# Mutating a nanobody against toxin RelG

Our target is toxin RelG, from the Bacteroidota/Chlorobiota group: MNWKIEYNKEAVRNLEKISLSDRNRIFKRISLLKEDPDLGKQLIGPLKGLRSLRIGNYRVIYKKETHIITVIIIAIGHRKNIYKK

Our starting nanobody, numbered sequentially along its chain: QVQLQESGGGLVQAGGSLRLSCTTSGFTFSTWGLSWFRQAPGEEREFVGAIYGIVDDTDYADSVKGRFTISRDNAKNTFYLQMNSLKTEDTAVYYCAKSNKYRIGVTASDMDYWGQGTQVTVSS

Co-folded model of the target and the binder:
Amino acid sequence: MNWKIEYNKEAVRNLEKISLSDRNRIFKRISLLKEDPDLGKQLIGPLKGLRSLRIGNYRVIYKKETHIITVIIIAIGHRKNIYKK
Amino acid sequence: QVQLQESGGGLVQAGGSLRLSCTTSGFTFSTWGLSWFRQAPGEEREFVGAIYGIVDDTDYADSVKGRFTISRDNAKNTFYLQMNSLKTEDTAVYYCAKSNKYRIGVTASDMDYWGQGTQVTVSS
Repeated sequence: MNWKIEYNKEAVRNLEKISLSDRNRIFKRISLLKEDPDLGKQLIGPLKGLRSLRIGNYRVIYKKETHIITVIIIAIGHRKNIYKK
Repeated sequence: QVQLQESGGGLVQAGGSLRLSCTTSGFTFSTWGLSWFRQAPGEEREFVGAIYGIVDDTDYADSVKGRFTISRDNAKNTFYLQMNSLKTEDTAVYYCAKSNKYRIGVTASDMDYWGQGTQVTVSS
């Protein structure tokens, strides 16, 4: 089953600030979510319902929208900064 | 005002090659990618492939992998679809299209802007 991947505006802006080399690494990892949307860890507490995918020191925060078979990429950033919002 | 215009369609023998162009304006070329779709008579528009502008990667439908290549020329604001080893099943109107959202794994219903299309006819 192939899931659609949609980036919200903040996630696109996050990528624009990341080097092209790191963008490509992150993009390839995100693309695996098309076939395995459960690849990232489920988050708990205030972030319940979201998942976190690791790429080195980067984290991708995303949500599965099962009713439309779509992964929504919410935020992309360095692990030190990604949870401050 | 996003504008998309295809060109380069025509009649070609099976086994031959053809290159389509999509000239674009009205959006940030380096950030936004483009998708190619095609529509055979009596069928829905089907995904052919995409190039993702924020990264240097592409995606293709299984039916065209290894035969079709998407590229771009930033100086000309133009995307290309190079079609090799053409089959009669590739006969269709070919469209370039763009969504207002950055998406992967798209279908025709995800697109917000379409070109007028260019006919490709592959004879046996």

Nothing here is measured at the bench; structures and effects on binding are all computed predictions.

## D to Y at position 59, I to Q at position 104

We begin by mutating the nanobody from D to Y at position 59 and I to Q at position 104. This design is predicted to bind worse than the start, our first reference. Originally, D59 in CDR2 forms a salt bridge with target K34, while I104 in CDR3 pairs backbones with target I5 and rests against Y7, F27 and K34. The mutant cannot be placed reliably, so we cannot say which contacts suffer.

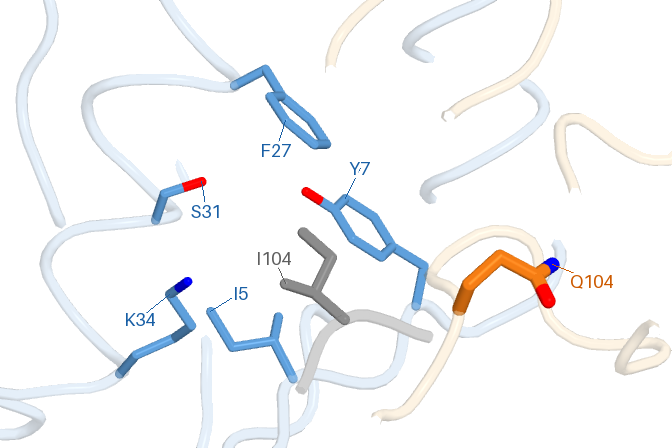
I to Q at position 104, overlaid on the reference pose, with the old side chain gray, the new one orange, and target I5, Y7, F27 and K34 blue. Here and below, any dashes link polar atoms that lie close in one sampled model; the description keeps to bonds found in a majority of the models.

## V to T at position 55, Y to L at position 102

With V to T at position 55 and Y to L at position 102, predicted binding is worse. In the reference, V55 in CDR2 touches target R23 and F27; Y102 in CDR3 pairs backbones with target Y7 and leans on Y7 and V12. No dependable pose emerges, and either mutation could be responsible.

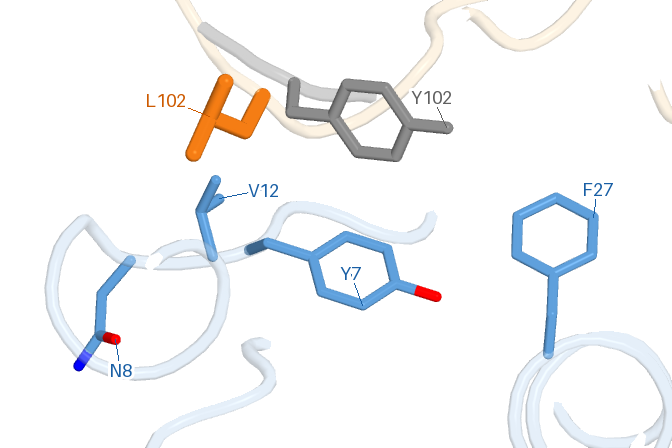
Y to L at position 102, overlaid on the reference pose, with target Y7, V12 and F27.

## G to A at position 105, T to S at position 107

Next come G to A at position 105 and T to S at position 107, and the design is predicted to bind worse. Both original CDR3 residues only graze target K4, and the new pose is uncertain, so contacts leave this unexplained.

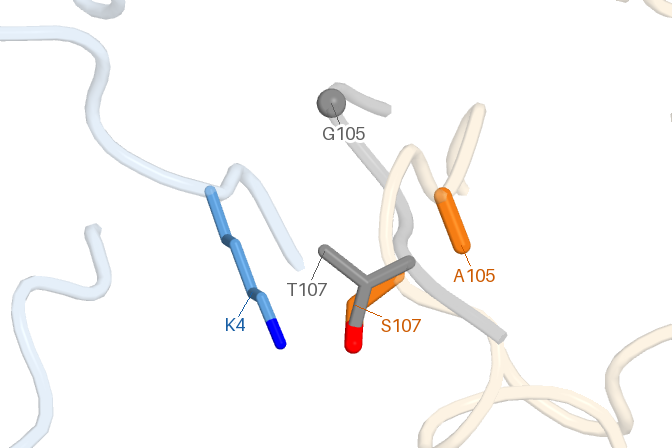
G to A at position 105 and T to S at position 107, overlaid on the reference pose, with target K4.

## K to Q at position 101

Changing K to Q at position 101 worsens predicted binding. K101, in CDR3, lies against target E6 and forms a salt bridge with it. We have no trustworthy pose for the mutant, but losing the positive charge is a plausible cause.

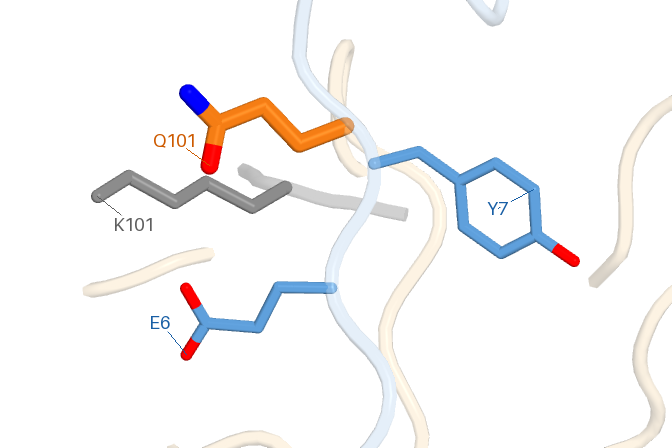
K to Q at position 101, with target E6 and Y7.

## Y to F at position 102

Now take Y to F at position 102. This design is predicted to bind better and becomes the reference. F102 keeps the backbone hydrogen bond to target Y7 and the packing against Y7 and V12, and also reaches target F27. Without its hydroxyl, the ring presumably settles more easily among these hydrophobic side chains.

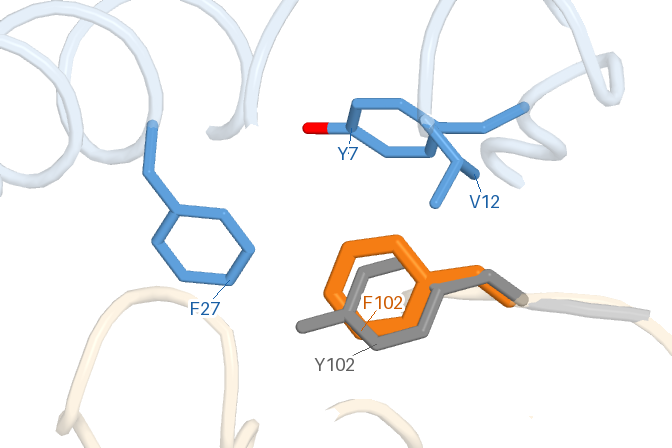
Y to F at position 102, with target Y7, V12 and F27.

## D to Y at position 57, I to T at position 104

Adding D to Y at position 57 and I to T at position 104 improves predicted binding, so we carry both forward. In CDR2, position 57 trades a salt bridge with target K28 for packing against N24 and F27. The smaller T104 keeps its backbone bond to target I5 and its contact with F27, but gives up packing against I5, Y7 and K34. Elsewhere, binder T31 gains a hydrogen bond to target E16, as does the binder's D56 backbone to target N24. We cannot credit either mutation alone.

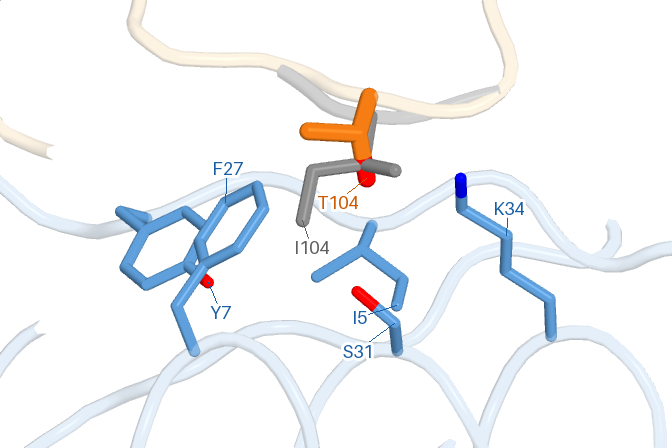
I to T at position 104, with target I5, Y7, F27 and K34.

## Y to I at position 57, T to I at position 104

The design with Y to I at position 57 and T to I at position 104 is predicted to bind worse. I57 touches target N24 and F27 and adds K28, while I104 recovers its earlier packing. Notice that broader contact is no guarantee of improvement. The backbone bond from binder D56 to target N24 disappears, which may contribute.

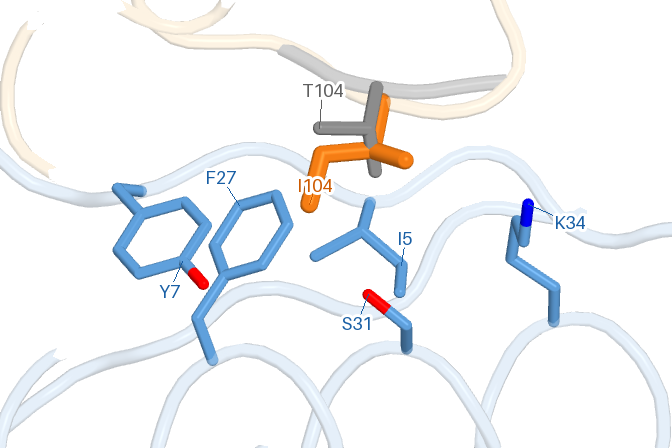
T to I at position 104, with target I5, Y7, F27 and K34.

## V to F at position 55, R to E at position 103

What about V to F at position 55 with R to E at position 103? Predicted binding is worse. F55 adds target Y7 and L15 to its contacts, but binder Y52 loses target F27, and binder D56 and Y57 lose their hold on target N24. In CDR3, E103 swaps arginine's salt bridge with target E6 for one with K4, leaving its negative charge beside E6. Crowding, repulsion or both could be at work.

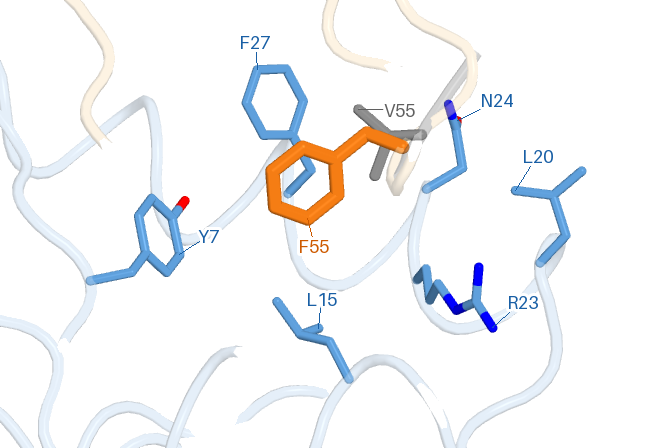
V to F at position 55, with target Y7, L15, R23, N24 and F27.

## F to V at position 102

With F to V at position 102, the nanobody is predicted to bind far worse. Valine retains the backbone bond and touches target Y7 and V12, but seems too short to reach F27. Binder T31 also loses target E16, and binder Y57 loses target N24.

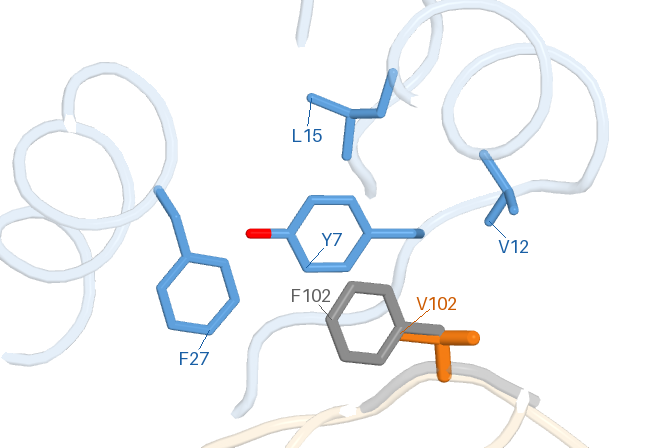
F to V at position 102, with target Y7, V12 and F27.

## G to A at position 105

On its own, G to A at position 105 gives worse predicted binding. Where glycine merely brushes target K4 and K34, alanine presses against K34, and binder D59 loses its salt bridge to that lysine. The binder's T31 and Y57 also let go of target E16 and N24, respectively. Perhaps even a methyl group disturbs the fit here.

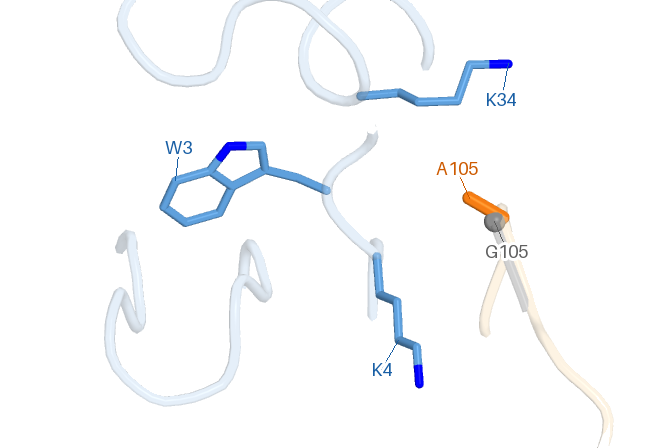
G to A at position 105, with target W3, K4 and K34.

## F to Y at position 102

Going back from F to Y at position 102 yields a design predicted to bind worse. Contacts with target Y7 and V12 survive, but the one with F27 goes, and binder T31, Y57 and K101 lose interactions too. This supports our reading that the hydroxyl suits this patch poorly.

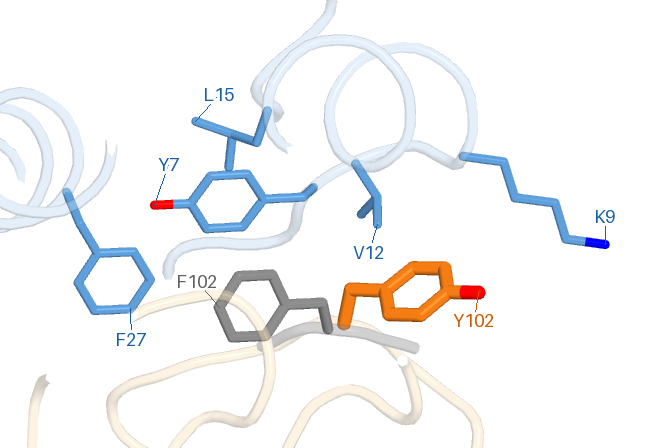
F to Y at position 102, with target Y7, V12 and F27.

## T to A at position 104

Mutate T to A at position 104, and predicted binding is far worse. The backbone still bonds to target I5, but the side chain no longer meets F27, and binder T31 loses target E16. Backbone pairing apparently needs support from side-chain packing.

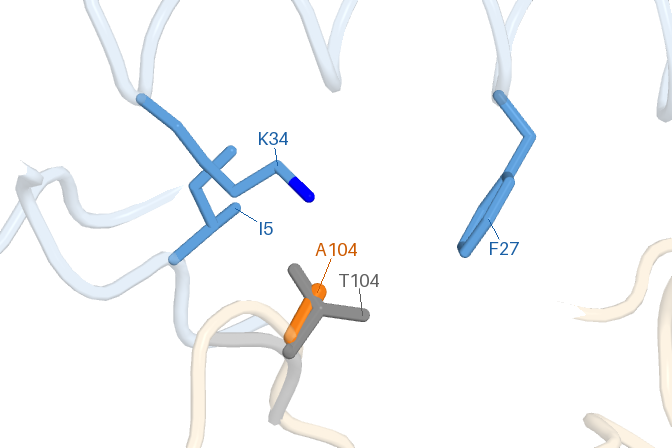
T to A at position 104, with target I5, F27 and K34.

## F to P at position 102

The design carrying F to P at position 102 is predicted to bind far worse. Proline preserves a backbone bond to target Y7 and touches Y7 and V12, yet misses F27. Binder W32 picks up target Y7 and F27, seemingly without compensating, while binder T31, Y57 and K101 lose interactions.

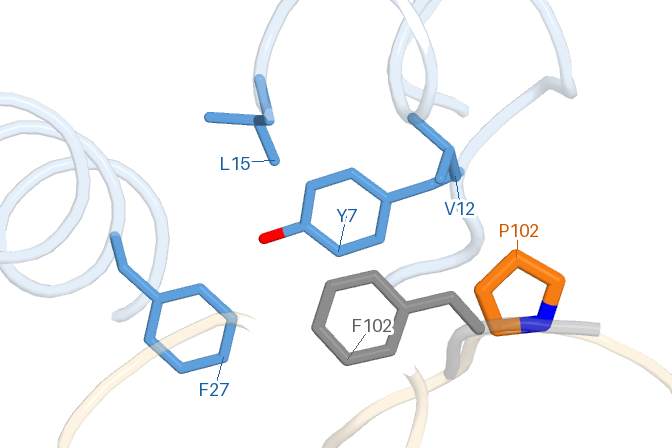
F to P at position 102, with target Y7, V12 and F27.

## F to G at position 102

For F to G at position 102, the prediction is far worse binding. The pose is unreliable, but glycine has no side chain to lay against target Y7, V12 and F27, and it may also loosen the loop.

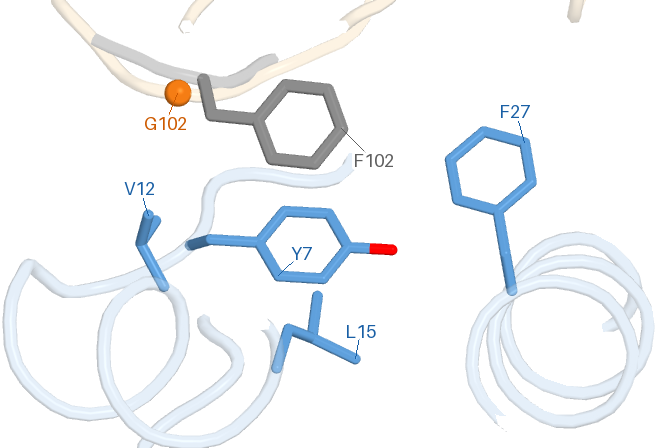
F to G at position 102, overlaid on the reference pose, with target Y7, V12 and F27.

## G to L at position 53

Now consider G to L at position 53, in CDR2. The design is predicted to bind better and becomes our reference. Glycine has no steady target contact, and leucine only skims target L20, so the benefit may be indirect. Binder W32 now meets target V12, binder D56 meets target L20, and the binder's V55 backbone bonds to target N24. Meanwhile, binder T31 and Y57 lose target E16 and N24, suggesting those interactions are dispensable.

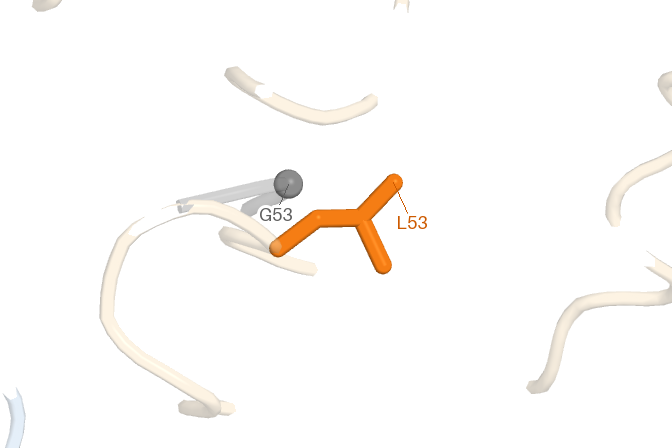
G to L at position 53, with no target residue near enough to draw.

## F to H at position 102

After F to H at position 102, the nanobody is predicted to bind far worse. Histidine holds the contacts with target Y7 and V12 but misses F27, plausibly because its ring is smaller and more polar. Binder K101 also loses its salt bridge with target E6, binder W32 shifts from target V12 to Y7, and binder R103 approaches the like-charged target K4.

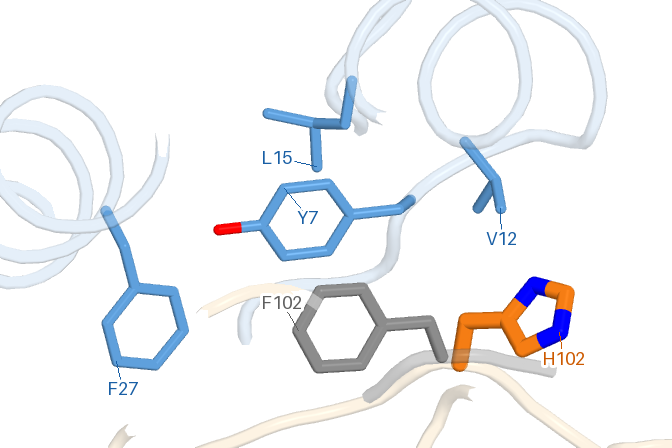
F to H at position 102, with target Y7, V12 and F27.

## Y to R at position 57

Changing Y to R at position 57 leaves predicted binding about the same, so the reference stays. Like tyrosine, arginine lies against target F27 and K28, and it adds packing and a hydrogen bond with N24; binder T107 also bonds to target K4. However, arginine puts positive charge beside target K28, and binder D56 loses its bond to N24. These effects may cancel.

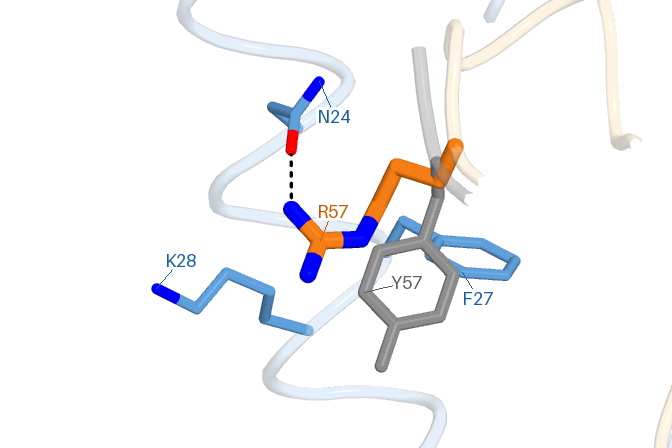
Y to R at position 57, with target N24, F27 and K28.

## What RelG wants from a binder

Our best design combines G to L at position 53, D to Y at position 57, Y to F at position 102 and I to T at position 104. It has a confidently modelled interface and is predicted to bind far better than the start.

Its sequence: QVQLQESGGGLVQAGGSLRLSCTTSGFTFSTWGLSWFRQAPGEEREFVGAIYLIVDYTDYADSVKGRFTISRDNAKNTFYLQMNSLKTEDTAVYYCAKSNKFRTGVTASDMDYWGQGTQVTVSS

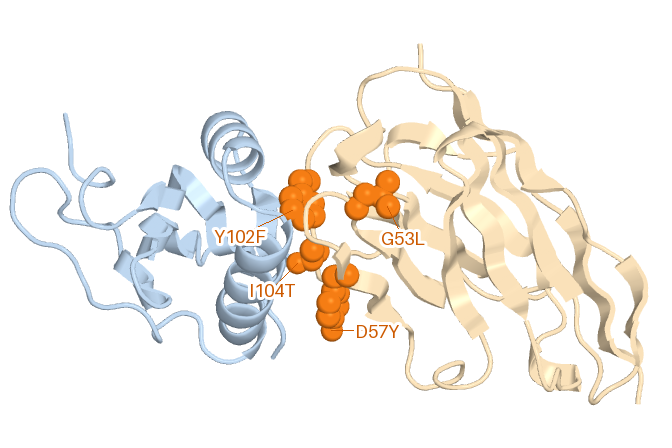
The final complex, with the target pale blue, the binder pale orange and the mutated side chains as orange spheres.

The predictions favor a binder that surrounds the target's helical F27, here using Y52, V55, Y57, F102 and T104, while the backbone at 102 and 104 pairs with the target strand at Y7 and I5. Position 102 shows the clearest preference: of the residues tried, only phenylalanine is seen reaching F27. Position 104 appears to need enough side chain to touch F27, as threonine does.

Around that core, the favored design sets binder K101 and R103 against target E6, and binder D110 against target K4. The CDR2 backbone bonds to target R23 and N24, leucine beats glycine at 53, and 57 accepts tyrosine or arginine.

The predictions argue against small or polar residues at 102, alanine at 104 or 105, and trading lysine for neutral glutamine at 101. Extra bulk at 55 and negative charge at 103 are also suspect, though we have only seen them together.